Reading the interface of a minibinder against a homing endonuclease

The target, a bacterial homing endonuclease LAGLIDADG domain-containing protein: MRRHNTPTLKTNVRNLNEYISGFSDGEGCFSVSFSKRDKFLIGWETKPSFCVAQNHDRAEVLFLMHKKFGCGFMRRDAKDRTLKYEVRSLNDLLTKVIPHFENYPLRSGKSKDFKLFKQVCLLMDKGRHTTLNGLKEITRLAFKMNPSGMRKYKRDEILARARYQMKI

The starting minibinder, 73 residues long: MSEIERRIEELMDLAENGTDEEIAEAFRRYGLTDGHRELFIYLAKEANDFDLAKQFLQWALEVAREKEERRRQ

Co-folded model of the target and the binder:
Amino acid sequence: MRRHNTPTLKTNVRNLNEYISGFSDGEGCFSVSFSKRDKFLIGWETKPSFCVAQNHDRAEVLFLMHKKFGCGFMRRDAKDRTLKYEVRSLNDLLTKVIPHFENYPLRSGKSKDFKLFKQVCLLMDKGRHTTLNGLKEITRLAFKMNPSGMRKYKRDEILARARYQMKI
Amino acid sequence: MSEIERRIEELMDLAENGTDEEIAEAFRRYGLTDGHRELFIYLAKEANDFDLAKQFLQWALEVAREKEERRRQ
Repeated sequence: MRRHNTPTLKTNVRNLNEYISGFSDGEGCFSVSFSKRDKFLIGWETKPSFCVAQNHDRAEVLFLMHKKFGCGFMRRDAKDRTLKYEVRSLNDLLTKVIPHFENYPLRSGKSKDFKLFKQVCLLMDKGRHTTLNGLKEITRLAFKMNPSGMRKYKRDEILARARYQMKI
Repeated sequence: MSEIERRIEELMDLAENGTDEEIAEAFRRYGLTDGHRELFIYLAKEANDFDLAKQFLQWALEVAREKEERRRQ
């Protein structure tokens, strides 16, 4: 434990950024989820997220990540004794999180998830998540991501509800 | 004011007005590690991110309190 401390006070900016990317290879999660929203014309809220979870007892790195990105929030989960650092703002994802991983790339299989995640965020920036054709593309990308995660809705269910809500 | 809030105010004051040795002594008194102290000094004194430094102290002091409670059980 002591031999793998967080970067020291004398760590230069490049070393901190590479450390954050290496840590995110192991512990980071990029996700795109969908929540029902009757008041939206398309019927869905598309929710991109970058999240890192740590055991509550040893979560110092999350404060370094929060400082580096200058955004996001910390959330404690009492059920599993974790602290989570999460960025959900599309603007913060596009201007702070995504540029970081473009400059300091992931080296694990998560790099594939990151590329899909970035494509979804760019489509959302263009408003494509509010149209049926855009949602078809966004769900196609999202359902290639994070295959070990349990999704609440199947892709066909998302699209069927969207067609019904938009009366198409 | 809670005990954790009082300790945060003390530690934030030490970051501004105290010595590194005074900070180290306070950290030891509160059951905080050298790693906690190094990160706190970075956030509070080098980065001047007082809000994040306070959030960090809240977290670290909660962890220390919980460890003490478990050892007494």

The site centres on a target helix carrying Glu60, Phe63, Leu64 and Lys67, beside a loop carrying His56 and Asp57 and strand residues Arg76, Arg81 and Leu83. The binder faces it with helices 3 and 4. All structures and effects on binding here are computed rather than measured. Each candidate is compared with the template, the best design so far.

Problem. Is A47L/V63A likely to make the binder stickier?

Solution. No, it is predicted to be far less sticky. Binder Ala47 rests against target Lys67, and binder Val63 against target His56 and Asp57. Crowding the first spot or uncovering the second could hurt, but the candidate cannot be placed reliably.

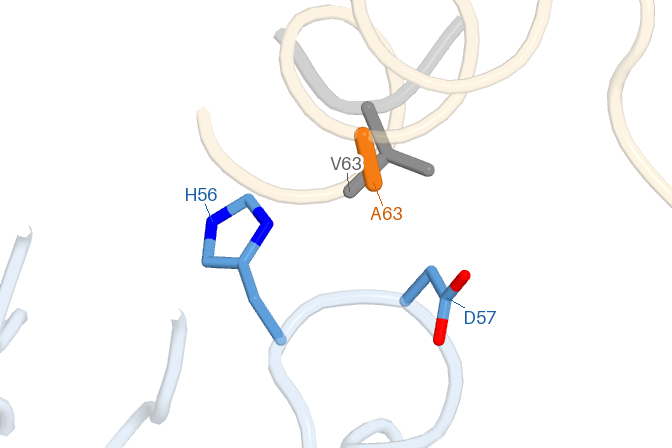
V63A beside target His56 and Asp57, with the old side chain gray, the new one orange and target residues blue. Only one of the repeated predictions is pictured each time, with dashes for its possible hydrogen bonds; only those that persist from model to model count as bonds in the text.

Problem. Is E46N/L52P/E66H favourable or unfavourable for binding?

Solution. Unfavourable, as modelled. Binder position 66 loses its salt bridges to target Arg76 and Arg81. The new proline gives up contact with target His66 and may strain helix 4, while the asparagine only grazes target Lys67.

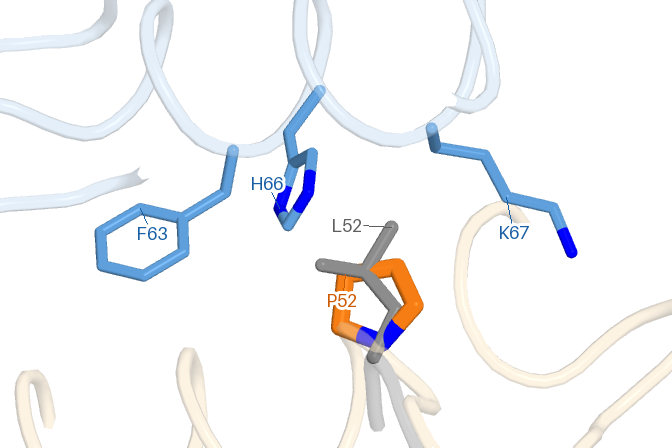
L52P beside target Phe63, His66 and Lys67.

Problem. Will E46V/D49E/F56Y let the binder engage more strongly?

Solution. No, much weaker engagement is predicted. Binder Glu49 still touches target Lys67 but lacks the aspartate's salt bridge, and binder Val46 has no lasting contact. Binder Tyr56 stays against target Phe63, where its hydroxyl may be costly to bury.

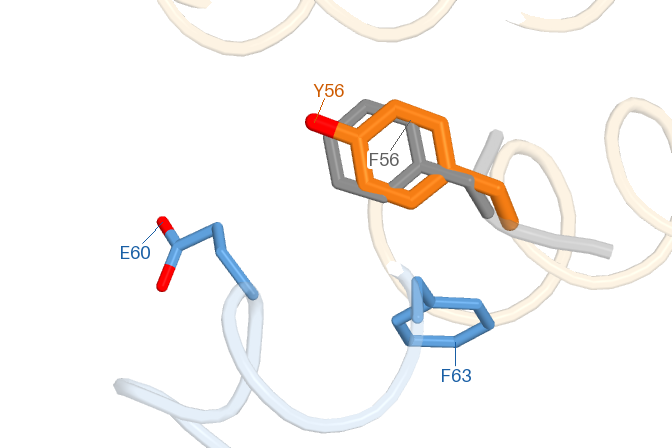
F56Y beside target Glu60 and Phe63.

Problem. Should we expect a stickier binder from L39R/F56L/E66F?

Solution. No, we expect a far less sticky one, with no dependable placement. In the template, binder Leu39 covers target Glu60 and Leu64, binder Phe56 meets target Phe63, and binder Glu66 pairs with two target arginines. The mutations plausibly upset both packing and charge pairing.

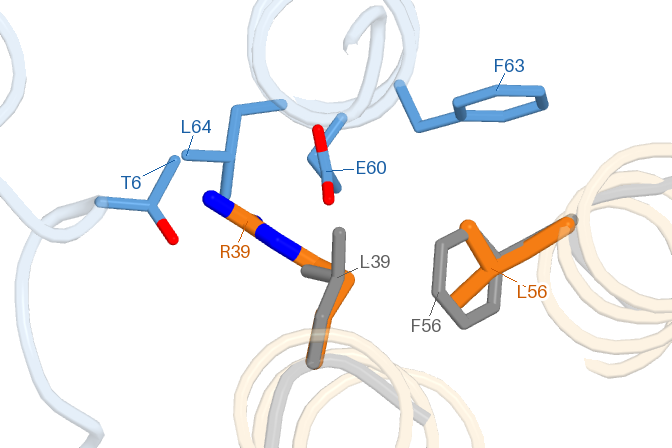
L39R/F56L laid onto the template's pose, near target Glu60, Phe63 and Leu64.

Problem. Does Q55M/W59L favour binding?

Solution. No, it is computed to be unfavourable. Binder Trp59 hydrogen-bonds to the backbone of target His56 and spreads across target Arg58, Ala59, Glu60, Phe63 and Leu83. Leucine covers less and cannot make that bond, and the binder shifts. Binder position 55 is marginal before and after, so the lost ring seems the likelier cause.

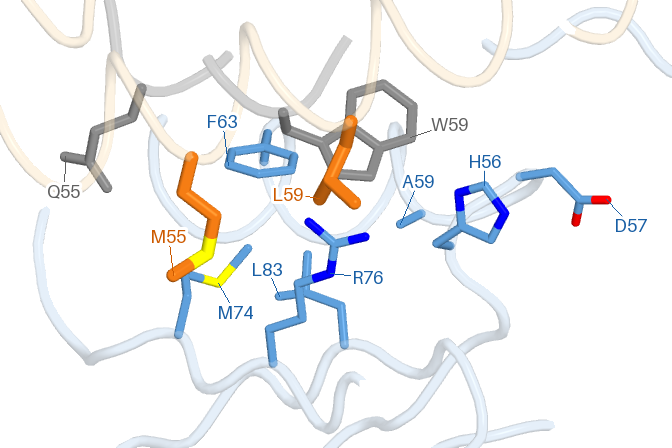
Q55M/W59L near target His56, Phe63, Met74 and Leu83.

Problem. Will A47V/V63A strengthen engagement?

Solution. No, it is predicted to weaken greatly, again without a trustworthy placement. Like the first candidate, this one enlarges the residue facing target Lys67 and trims the one facing target His56 and Asp57, so we cannot separate the two effects.

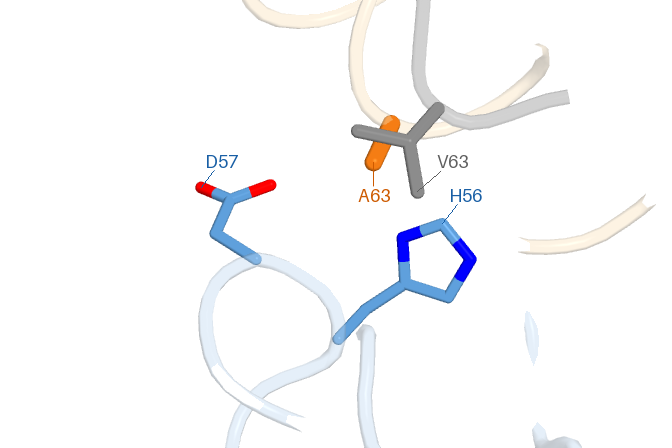
V63A beside target His56 and Asp57.

Problem. Is G35E/A47G likely to make the binder stickier?

Solution. Yes, it is predicted to be stickier, and becomes the template. Binder Gly47 makes a backbone hydrogen bond to target Lys67, perhaps because losing the methyl allows a closer approach. Binder Glu35 reaches target Leu9, though near the like-charged target Glu60. Binder Tyr42 and Leu52 also gain contact with target Lys67 and Phe63, respectively. Either mutation could be responsible.

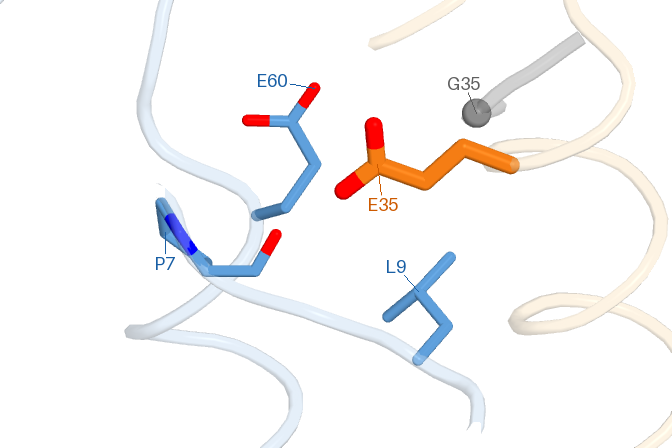
G35E beside target Pro7, Leu9 and Glu60.

Problem. Is E38V/Y42I/E62Y favourable or unfavourable?

Solution. Strongly unfavourable, by prediction. Binder Tyr42 lies across target Leu64 and Lys67, whereas isoleucine meets target Thr8 instead. Binder Tyr62 touches target His56 and Arg76 but cannot keep the salt bridge to the latter, and binder Val38 finds no stable partner.

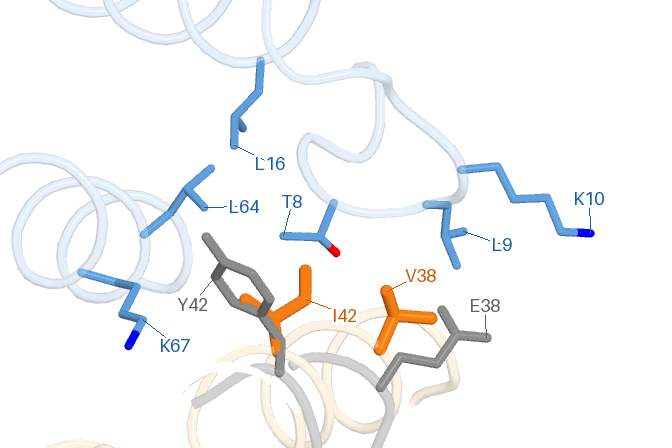
E38V/Y42I near target Thr8, Leu9, Leu64 and Lys67.

Problem. Will E35W/L43Y/E62H give a stronger hold?

Solution. No, the modelled hold is far weaker. Binder Trp35 and Tyr43 add hydrogen bonds to the target backbone at Pro7 and Phe63. Yet binder Gly47 loses its bond to target Lys67, and the salt bridge to target Arg76 goes too. The larger rings may displace more useful contacts.

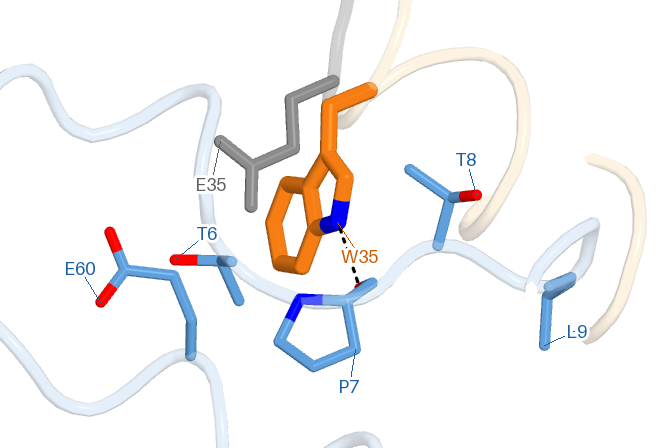
E35W near target Thr6, Pro7, Thr8 and Glu60.

Problem. Is the binder likely to be stickier with L52T/W59H?

Solution. No, it is expected to be less sticky. Binder His59 keeps the backbone bond to target His56 and adds a bond to target Arg76, but covers less than tryptophan. Binder Thr52 bonds to target His66 but leaves target Lys67, which also loses its bond to binder Gly47. New hydrogen bonds apparently do not repay these losses.

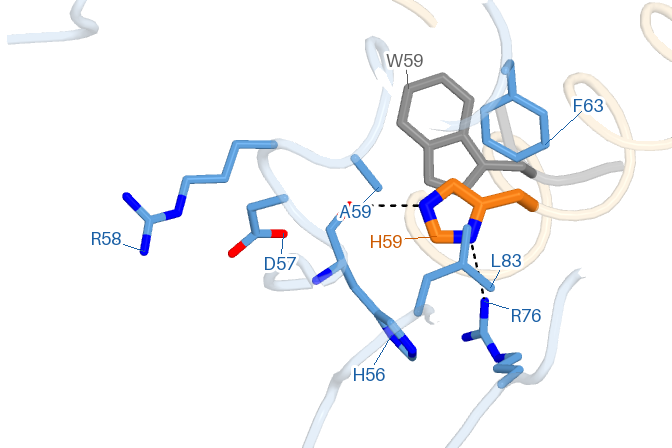
W59H near target His56, Phe63, Arg76 and Leu83.

Problem. Does E25A/H36Q/F50Y favour binding?

Solution. Yes, it is computed to be favourable, and all three mutations join the template. Binder His36 only brushes target Glu60 in the outgoing template, while glutamine settles against it and forms a hydrogen bond. Binder Ala25 and Tyr50 make no lasting target contact, so the amide is a plausible cause, though not an isolated one. The gain comes despite binder Glu62 losing its salt bridge.

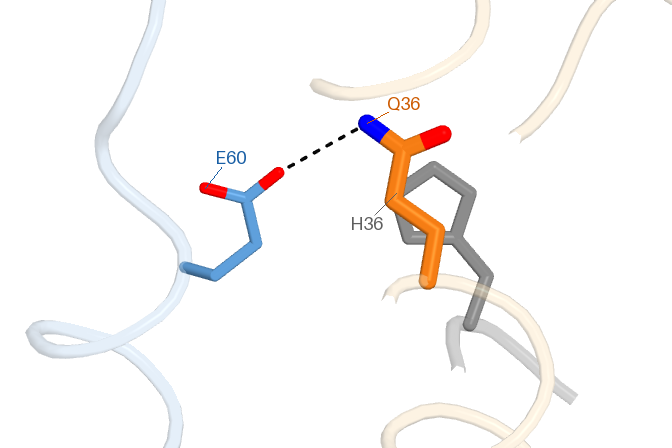
H36Q beside target Glu60.

Problem. Will W59L/V63F let the binder engage more strongly?

Solution. No, far less strongly, as modelled. Of the tryptophan's partners, leucine retains only target Phe63, and binder Gln36 lets go of target Glu60. The new phenylalanine meets target His56 and Asp57 just as valine does, apparently offering little compensation.

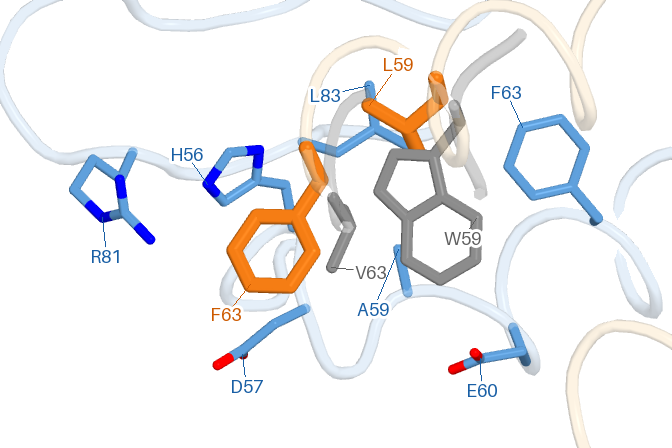
W59L/V63F near target His56, Asp57, Glu60 and Phe63.

Problem. Should we expect a stickier binder from E38Q/L39T?

Solution. No, we expect a much less sticky one. Binder Thr39 gains a hydrogen bond to target Glu60 while binder Gln36 loses its own, and binder position 38 stays peripheral. The candidate may simply trade one bond for another while giving up leucine's nonpolar bulk.

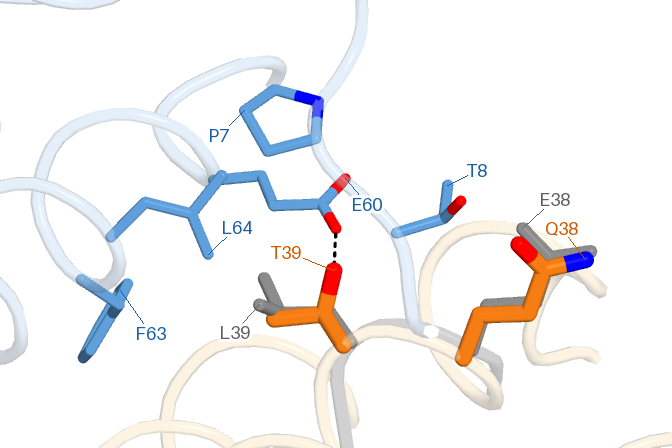
E38Q/L39T near target Thr8, Glu60 and Leu64.

Problem. Is E38L/L39D/W59L favourable or unfavourable?

Solution. It is predicted to be very unfavourable. Binder Asp39 hardly reaches target Glu60, which probably repels it, and binder Leu38 has no steady partner. The tryptophan's broad coverage is gone, the binder shifts, and its Gly47 loses the bond to target Lys67.

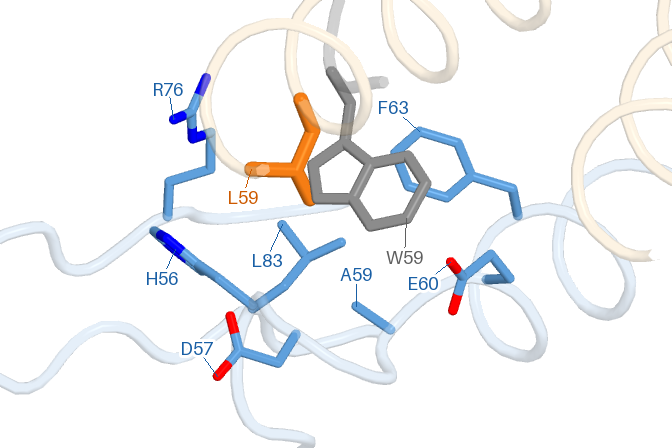
W59L near target His56, Glu60, Phe63 and Leu83.

Problem. Will E35D/L43F strengthen engagement?

Solution. No, computed engagement is about as strong, so the template stays. Binder Phe43 extends leucine's contact with target Lys67 to target Phe63 and Leu64, and the shorter binder Asp35 withdraws from target Glu60. Both look helpful, so the contacts do not explain the lack of gain.

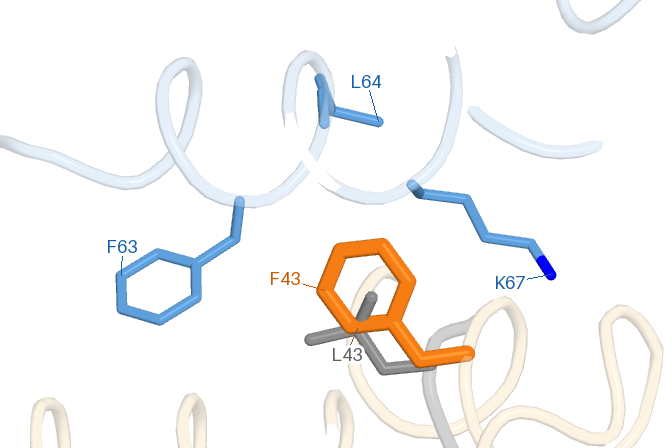
L43F beside target Phe63, Leu64 and Lys67.

Problem. Is E35G/Q36H/G47A likely to make the binder stickier?

Solution. No, it is predicted to be far less sticky. Binder Ala47 touches target Lys67 without the backbone bond, and binder Tyr42 leaves target Leu64, although binder His36 does bond to target Glu60. This candidate is the starting design plus E25A/F50Y, which suggests that binder Glu35, Gln36 and Gly47 matter as a group.

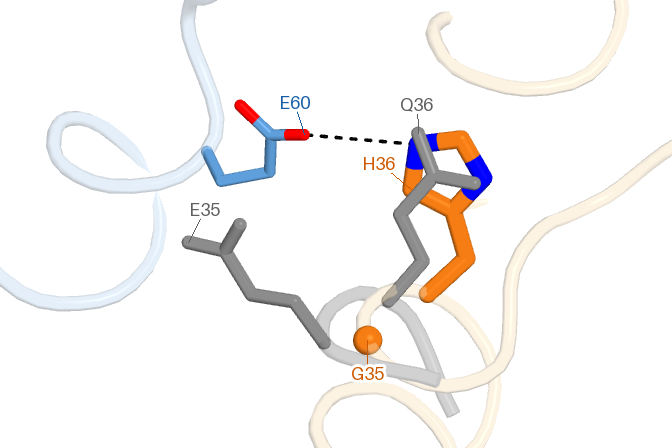
E35G/Q36H beside target Glu60.

The best design carries E25A/G35E/H36Q/A47G/F50Y. Its interface is modelled with confidence, and it is predicted to bind far better than the start.

Its sequence: MSEIERRIEELMDLAENGTDEEIAAAFRRYGLTDEQRELFIYLAKEGNDYDLAKQFLQWALEVAREKEERRRQ

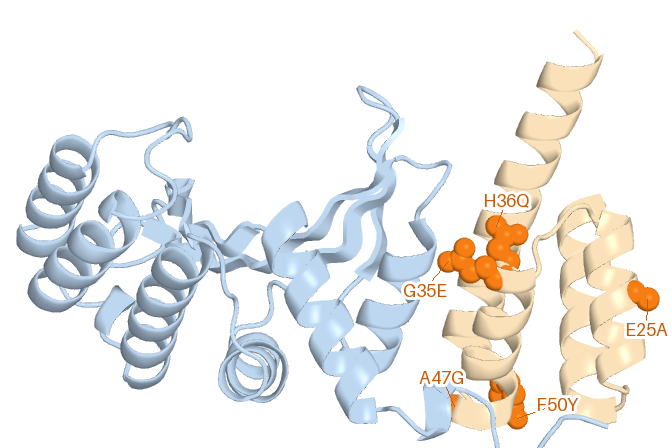
The final complex, with the target pale blue, the binder pale orange and side chains that differ from the start as orange spheres.

What, then, does this target want from a binder? On helix 4, the predictions favour Trp59, whose broad ring spans the target's loop, helix and strand while bonding to the backbone of target His56. Every candidate replacing it fares worse, though each carries other mutations too. Around it, the preferred binder keeps nonpolar Leu52, Phe56 and Val63, with acidic Glu66 facing target Arg76 and Arg81.

On helix 3, they favour Glu35, Gln36 and Gly47 together, giving an amide to target Glu60 and an unobstructed backbone to target Lys67. They also favour a nonpolar Leu39, an aromatic Tyr42, and leucine or phenylalanine at binder position 43. They disfavour combinations that put polar or charged residues at binder position 39, bulk at 47 or a smaller side chain at 59, and those that gain new hydrogen bonds at the expense of established contacts.